Nanobody edits against a DUF4314 domain-containing protein

A binder at this site on a DUF4314 domain-containing protein from Bacillota faced a mixed chemical problem. The target's strands present methionine, leucine, isoleucine and tyrosine side chains, with charged and polar groups among them and on the neighboring loops and helix. Covering such a surface means excluding water from the nonpolar parts without leaving buried charges unpaired.

The target sequence: MNQDKIKEIKQKYPKGTRIMLNSMDDPHHPVPSGTLGTVETVDDIGTIHMKWDNGQSLGLIVGEDSFYVIESVQNQEKIREADEKIRVLVVEPMKEPKVEYIENTLDDMQKVVGGLIEEIDLDNNTVLVCNEEGKLMNLQANRRVGRDVIAGTFFIAGDDGSEDLVSLTDEQVNEYKERFHELEEIEQQEVFEKIEITIRGF

The starting nanobody: QWQLVESGGGLVQAGGSLRLSCTASGFTSRILLMGWYRQTAGNEREWVAFILYNGEPIYADSVKGRFTISRDNAKNTVYLQMNSLKPEDTAVYYCATLAAEDRNSLSWGQGTPVTVSS

Structure prediction before any mutation:
């Protein structure tokens, strides 16, 4: 087997790849058909070294043994990331900001803000998520953000440019904890009137 | 706390059909694959078929063309439609699942006996 082929096998079957054996031509103690295992490494002669779930360690030879990839390392990471909670900063009216871990799902986000969500882009790869109809629902005024007043509970999450929110970094948590640390007294009428520019609050 | 509840086994004449089902409950993560093994007395458990979360089926050579596996992800249920049954298909059929929370260990049902008479 040439070196280019061995490089291909190493790239295709990295450590952690989950494999199911279909068939193996081993006369002594073959791994049974249907056994699952994890790739440990591919050596310099192209043999795939396995840790089989049944405790065996017989290797695989591409082109001689028959097997299926059942979960790639990339898919394991995608599923792990999708199923994990994300770290966010929750800001309730009249309360200090609090770090919370929420499921990265629309349902859980809606539970946090108490309704349909609206996203507002912030600096530093972050987004503010609030109740889309918070002012119409007469939710309590919370904090000023730019020229706007956010009504009701909101949270800050990370935004890496994908469709999915991500966890805040420690630096982002510290930044927004300090930014939203002070409790603001905001008249509810101000929320509805959309006061013209110069608002230096009070 | 998880459970695997199997059904559909029994006695059938050669050439006949059976449909096995297995419902998984109590798992705390996505079930990456579901499938079936079978075992006869005095022999090792034999793989029959798997189906991945995305619906891709994989079959042992001995059952290709006669058996069809499918899954309903909303119900966490796997089905095995067994057609053109032969006496050598006689075995205890075990439901097996692999959940994302424990990728290195299959979870097993109690088994459902299938007898194919000539």
């Amino acid at each position: 087997m040439n070196q280019d082929k061995i490089k291909e096998i190493k790239q295709k079957y990295p450590k952690g790849t989950r494999i199911m054996l279909n068939s193996m031509d081993d006369p002594h103690h073959p791994v049974p058909s249907g056994t699952l295992g994890t790739v440990e490494t591919v050596d310099d002669i192209g043999t795939i070294h396995m840790k089989w779930d049944n405790g065996q360690s017989l290797g695989l030879i591409v082109g001689e043994d028959s097997f299926y990839v059942i979960e790639s390392v990339q898919n394991q990471e995608k599923i792990r990331e999708a199923d994990e909670k994300i770290r966010v900063l929750v800001v309730e009216p009249m309360k200090e900001p609090k770090v919370e871990y929420i499921e990265n799902t629309l349902d859980d986000m809606q539970k946090v803000v108490g309704g349909l969500i609206e996203e507002i882009d912030l600096d530093n790869n972050t987004v503010l998520v609030c109740n889309e109809e918070g002012k119409l629902m007469n939710l309590q005024a919370n904090r000023r953000v730019g020229r706007d007043v956010i009504a009701g509970t909101f949270f800050i999450a990370g935004d890496d440019g994908s469709e999915d929110l991500v966890s805040l970094t420690d630096e982002q948590v510290n930044e927004y904890k300090e930014r939203f640390h002070e409790l603001e007294e905001i008249e509810q009428q101000e929320v509805f009137e959309k006061i013209e520019i110069t608002i230096r609050g009070f | 706390q998880w459970q695997l509840v199997e059904s559909g086994g029994g006695l059938v004449q050669a050439g006949g059909s059976l449909r096995l089902s297995c419902t998984a409950s109590g798992f705390t993560s996505r079930i990456l694959l579901m499938g079936w093994y079978r075992q006869t007395a005095g022999n090792e458990r034999e793989w029959v078929a798997f189906i991945l979360y995305n619906g891709e089926p994989i079959y042992a050579d001995s059952v290709k063309g006669r058996f069809t596996i499918s899954r309903d992800n909303a119900k966490n249920t796997v089905y095995l439609q067994m057609n053109s049954l032969k006496p050598e298909d006689t075995a205890v059929y075990y439901c097996a699942t692999l959940a994302a929370e424990d990728r290195n260990s299959l979870s097993w049902g109690q088994g459902t006996p299938v007898t194919v008479s000539s």

Structures and binding changes alike were computed by a prediction model, not measured. Numbering is sequential along each chain and follows no antibody scheme. Each variant was made from the best design so far, called the template, and all edits were to the binder.

The first variant, F50R/A100V, changed CDR2's Phe50, which lay against target Met20, and CDR3's Ala100, which grazed target Ile79. The pair was predicted to be severely damaging. The binder could no longer be placed reliably. A charge beside the methionine may have been costly, although the valine could also have contributed.

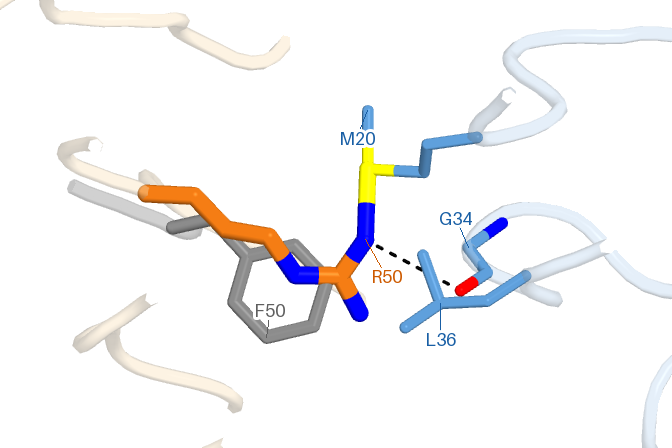
F50R is shown with target Met20, Gly34 and Leu36, with the old side chain gray, the new one orange and target residues blue. Here and below, any dashes link polar atoms that lie close in one sampled model; the description keeps to bonds found in a majority of the models.

R103N/S105T edited CDR3. Arg103 formed a salt bridge with target Glu71, touched Gln76 and made a backbone hydrogen bond to Arg18, while Ser105 only brushed target Asp53. The edits were predicted to be tolerated, with no real gain, so the template stayed. Asn103 kept the backbone bond and leaned on Arg18 as several contacts shifted elsewhere, which suggests that the salt bridge was dispensable in this setting.

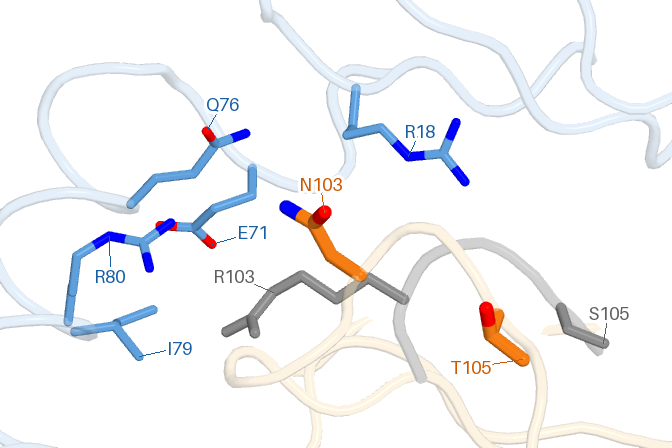
R103N/S105T is shown with target Arg18, Glu71, Gln76 and Ile79.

In L32F/L106T, the residues replaced were CDR1's Leu32, at the fringe of target Glu71 and Ile79, and CDR3's Leu106, resting on target Leu36. Predicted binding was weaker. There was no dependable pose to inspect, but the shorter, more polar threonine may have covered Leu36 poorly.

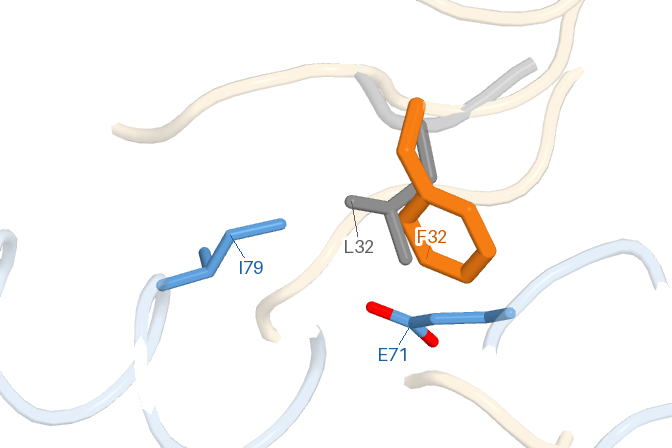
L32F is laid onto the template's pose beside target Glu71 and Ile79.

R103H changed only the arginine that engaged target Arg18, Glu71 and Gln76. It was computed to be unfavorable, and the binding orientation became uncertain. Since asparagine had been accommodated here, loss of charge seems an incomplete explanation, and the rigid ring may have fitted the loop badly.

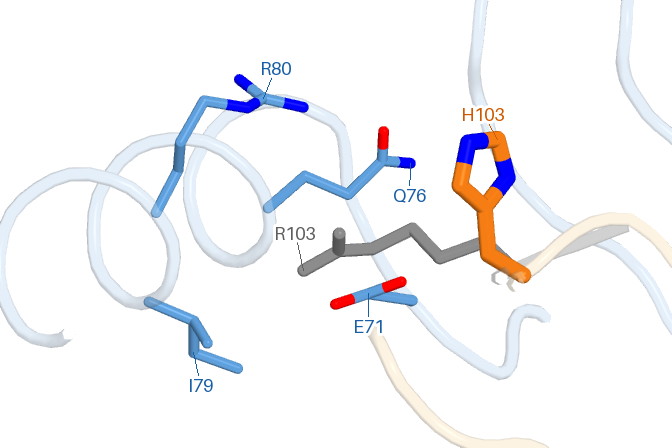
R103H is laid onto the template's pose near target Glu71, Gln76, Ile79 and Arg80.

I58L/L106R altered CDR2's Ile58, which met target Tyr68, together with Leu106 over target Leu36. The predicted effect was strongly negative, with no trustworthy arrangement of the complex. Putting a charge against a leucine was the more drastic change and is the likelier cause.

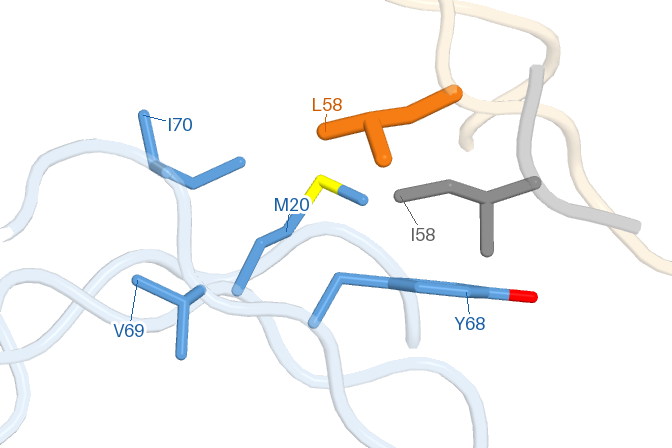
I58L is shown with target Met20, Tyr68, Val69 and Ile70.

L52M/L98Y replaced two leucines, CDR2's Leu52 on target Ile70 and CDR3's Leu98 on target Leu36. Predicted binding was essentially unchanged, and neither edit was kept. Tyr98 hydrogen bonded to target Arg18 and lay across Arg18, Leu36 and Ile70, whereas Met52 made only glancing contacts. A gain at one position may have offset a loss at the other.

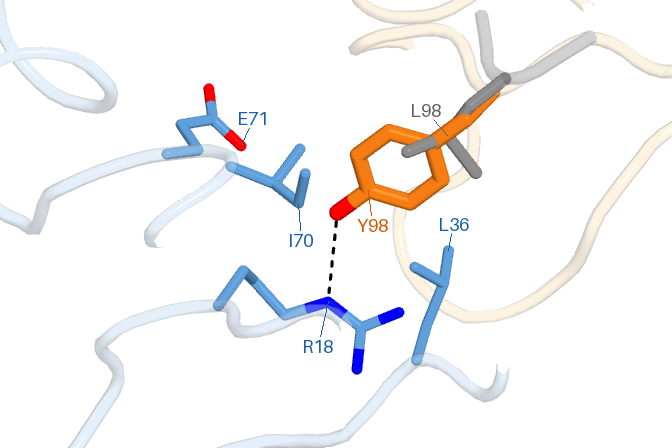
L98Y is shown with target Arg18, Leu36, Ile70 and Glu71.

R30Y/L106M exchanged CDR1's Arg30, which leaned on Ile79 in the target helix, and Leu106, the partner of target Leu36. This combination was expected to reduce affinity. The modelled complex was too uncertain to show why.

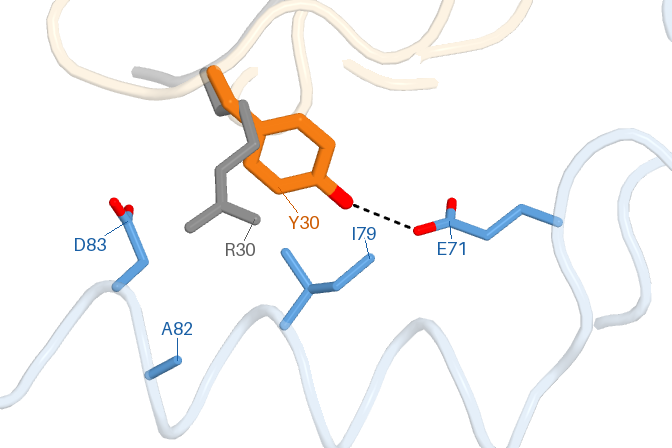
R30Y is shown with target Glu71, Ile79, Ala82 and Asp83.

L98E/N104Y changed Leu98, on target Leu36, and CDR3's Asn104, just within reach of target Arg18, Thr38 and Asp53. The edits were predicted to be damaging, and no convincing pose emerged. Glutamate pays heavily for shedding water against a nonpolar surface, which might explain this, although the bulky tyrosine is also a candidate.

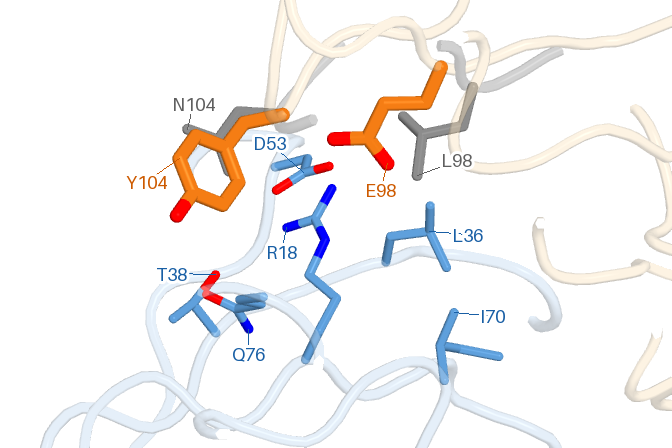
L98E/N104Y is shown with target Arg18, Leu36, Thr38 and Asp53.

F50L/N104K revisited Phe50, on target Met20, and the loosely engaged Asn104. It was expected to enhance affinity and became the template. Leu50 retained the methionine contact, and Lys104 settled against target Asp53. Framework Trp47 also gained a hydrogen bond to target Ser33 and contacts with Ser33 and Tyr68. Lysine plausibly suited the acidic neighbor, though no salt bridge was modelled, and the smaller leucine may have let the framework sit closer. Either edit could have supplied the gain.

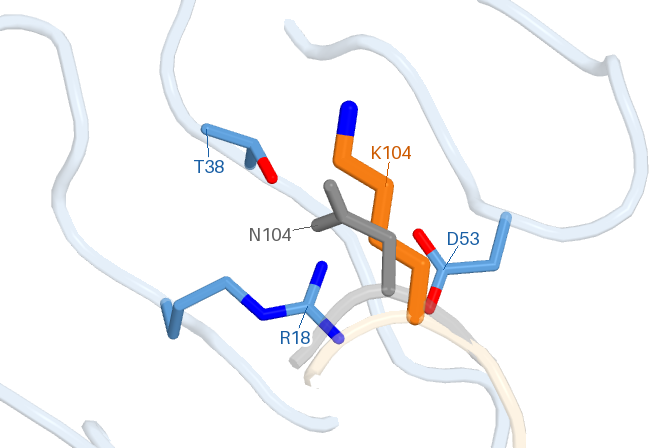
N104K is shown with target Arg18, Thr38 and Asp53.

L52F/K104N enlarged the leucine on target Ile70 and restored asparagine in place of the lysine on target Asp53. The predicted effect was negative. Phe52 still met Ile70, but Asn104 scarcely reached Asp53, and a salt bridge that the template made between binder Arg30 and target Asp83 disappeared. This fits a useful role for the lysine without isolating it.

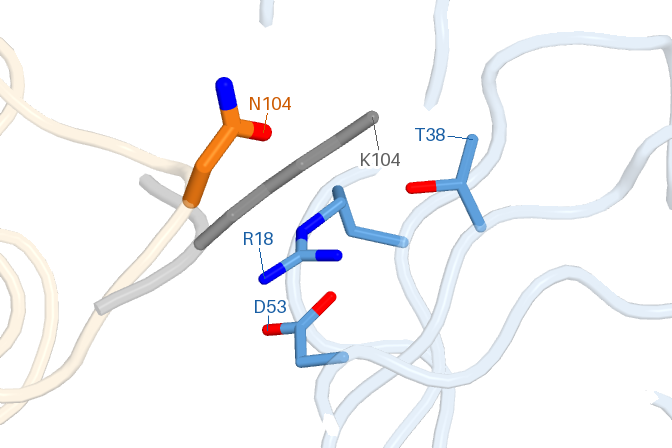
K104N is shown with target Arg18, Thr38 and Asp53.

N54D/I58L combined two CDR2 edits, at Asn54, which had no persistent target contact, and Ile58, beside target Tyr68. Predicted binding was stronger, and both were carried forward. Asp54 remained unengaged and Leu58 touched the same tyrosine, so the contacts did not explain the gain. Leucine's different branching might fit the ring better.

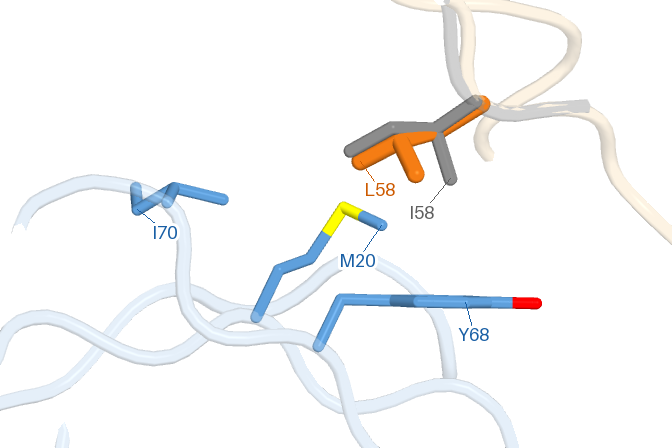
I58L is shown with target Met20, Tyr68 and Ile70.

P57L replaced a CDR2 proline that made no lasting contact with the target. It was computed to be favorable and joined the template. Leu57 did not engage the target either, but binder Tyr53 now met target Glu71 and Asn75, and Ala100 closed onto target Ile79, while Arg30 lost its salt bridge to target Asp83. The effect was presumably indirect, perhaps because removing proline's backbone constraint let CDR2 settle differently.

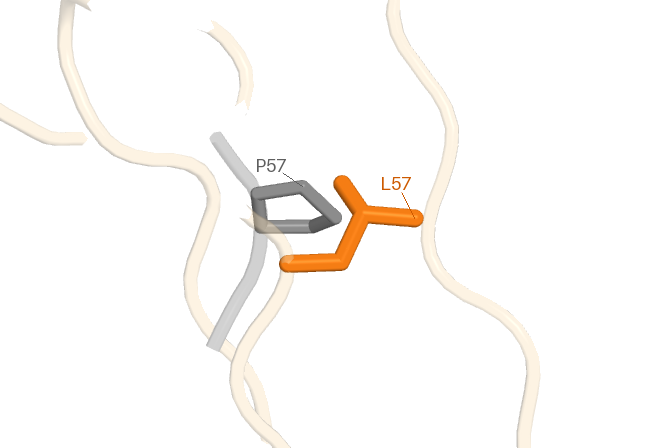
P57L is shown with no target residue close enough to be drawn.

L32Q/Y53I changed Leu32, by now resting against target Glu71, and Tyr53, which spanned target Glu71 and Asn75. The variant was expected to reduce affinity sharply. Both new side chains met target Ile79 instead, binder Arg30 and Ala100 lost their hold on that residue, and Leu98 came away from target Leu36. Such scattered losses suggest that the whole binder had shifted.

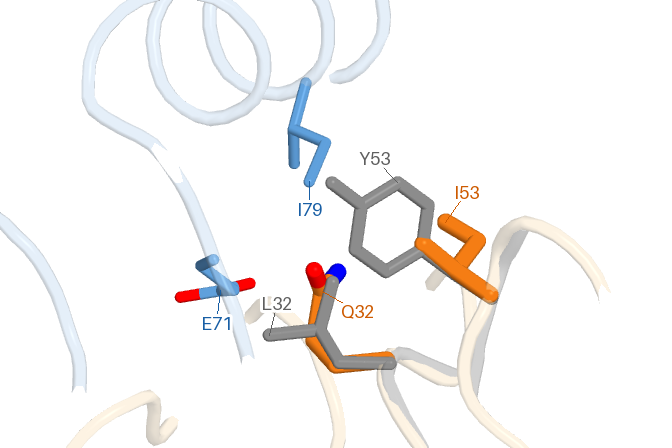
L32Q/Y53I is shown near target Glu71 and Ile79, with the old binder laid onto the new pose.

Y53R/L58I replaced the same tyrosine and returned Leu58, on target Tyr68, to isoleucine. It was computed to be unfavorable. Ile58 kept its partner, but Arg53 lay against target Ile79. Framework Tyr37 lost its hydrogen bond to the backbone of target Gly34, and Arg103 and Leu106 parted from target Gln76 and Leu36, respectively. The salt bridge from Arg30 to target Asp83 returned, apparently without compensating. Arginine may have been a poor substitute for a broad ring, even near a glutamate.

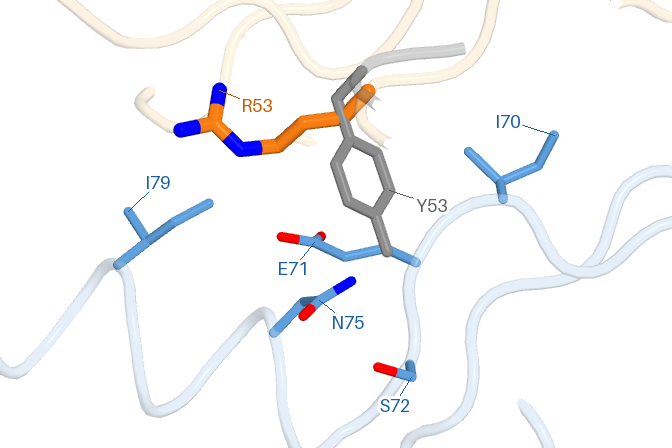
Y53R is shown with target Ile70, Glu71, Ser72, Asn75 and Ile79.

L58I/K104G paired that reversion beside target Tyr68 with glycine in place of the lysine on target Asp53. Predicted binding was much weaker. Ile58 still reached Tyr68, but Gly104 only skimmed target Arg18 and Asp53. Although Tyr53 gained a hydrogen bond to target Ser72, Tyr37 lost its bond to Gly34, and Leu98 and Arg103 no longer lay closely against target Leu36 and Glu71, respectively. Glycine may have loosened CDR3 as well as removing a charge.

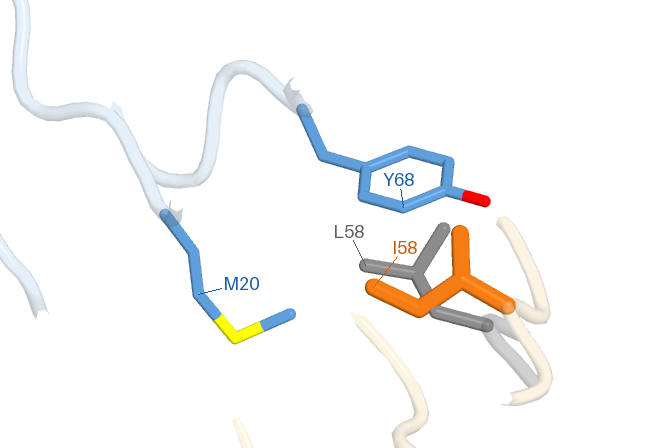
L58I is shown with target Met20 and Tyr68.

R103M/K104Q put neutral side chains in place of Arg103, paired with target Glu71, and Lys104, next to target Asp53. It was predicted to be highly damaging. Met103 preserved the backbone bond to target Arg18 and the Gln76 contact but left Glu71, and Gln104 made only marginal contacts. Binder Leu32 and Tyr53 also lost Glu71. Because an earlier variant had managed without Arg103, the cause may have been the missing lysine, the methionine itself or the removal of both charges at once.

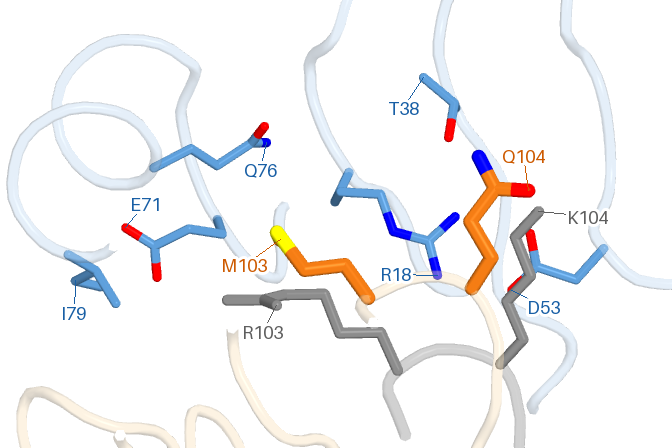
R103M/K104Q is shown with target Arg18, Asp53, Glu71 and Gln76.

L52D/Y53H edited adjacent CDR2 residues, Leu52 on target Ile70 and Tyr53 on target Glu71 and Asn75. The predicted effect was large and negative. Asp52 hardly reached Ile70, His53 turned to target Ile79, and Ala100 and Arg103 lost contacts with the target helix. A short carboxylate probably made a poor cover for isoleucine, and histidine did not reproduce the tyrosine's contacts.

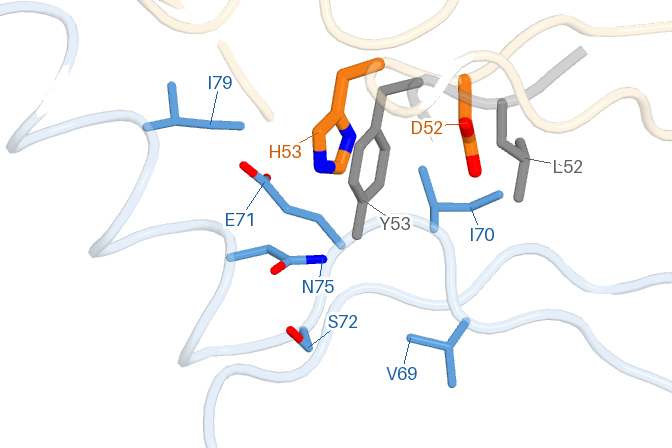
L52D/Y53H is shown with target Ile70, Glu71, Asn75 and Ile79.

L52W/K104N substituted tryptophan for the leucine on target Ile70 and asparagine for the lysine on target Asp53. It was computed to be very unfavorable, and the binder's placement was unresolved. The same reversion had cost less alongside Phe52, hinting that tryptophan was too bulky, although that comparison involved an earlier template.

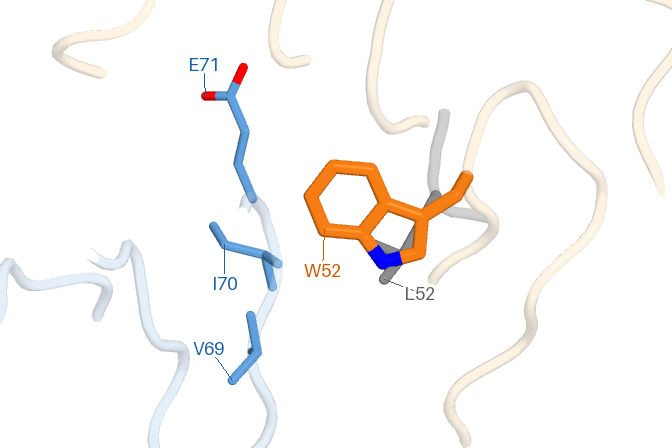
L52W is laid onto the template's pose near target Val69, Ile70 and Glu71.

The best design overall carried F50L/N54D/P57L/I58L/N104K. Its predicted binding was far stronger than that of the starting nanobody, and its interface was modelled with confidence.

Its sequence: QWQLVESGGGLVQAGGSLRLSCTASGFTSRILLMGWYRQTAGNEREWVALILYDGELLYADSVKGRFTISRDNAKNTVYLQMNSLKPEDTAVYYCATLAAEDRKSLSWGQGTPVTVSS

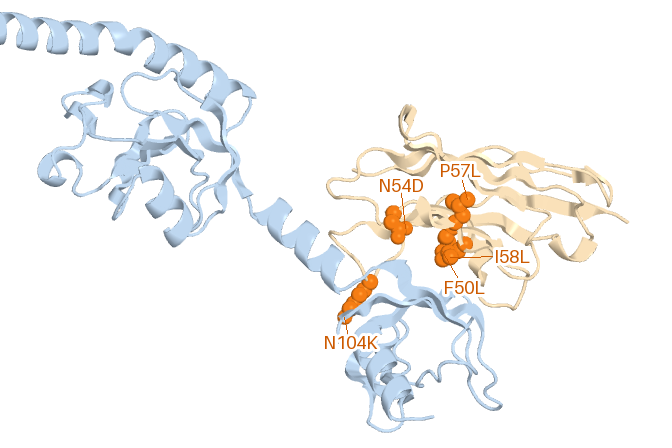
The whole final complex is shown with the target pale blue, the binder pale orange and the side chains that differ from the start as orange spheres.

For this target, the predictions favor moderately sized nonpolar side chains over the strands: binder Leu50 on Met20, Leu52 on Ile70, Leu58 on Tyr68, and Leu98 and Leu106 on Leu36. The binder's framework extends this surface, with Trp47 spanning target Met20 and Tyr68 and hydrogen bonding to Asn22 and Ser33, and Tyr37 bonding to the backbone of target Gly34. Around it they favor Tyr53 against target Glu71 and Asn75, Lys104 beside target Asp53, and a residue at binder position 103 that keeps the backbone bond to target Arg18, with arginine also pairing with Glu71. Leucine is preferred to proline at binder position 57, the only gain traced to a single edit.

The predictions argue against charges at binder positions 50, 52, 98 and 106, large rings at 52, histidine at 103, and giving up Tyr53 or Lys104. Apart from the histidine, these cautions rest on paired edits, so they describe trends more securely than they assign the cost to any one residue.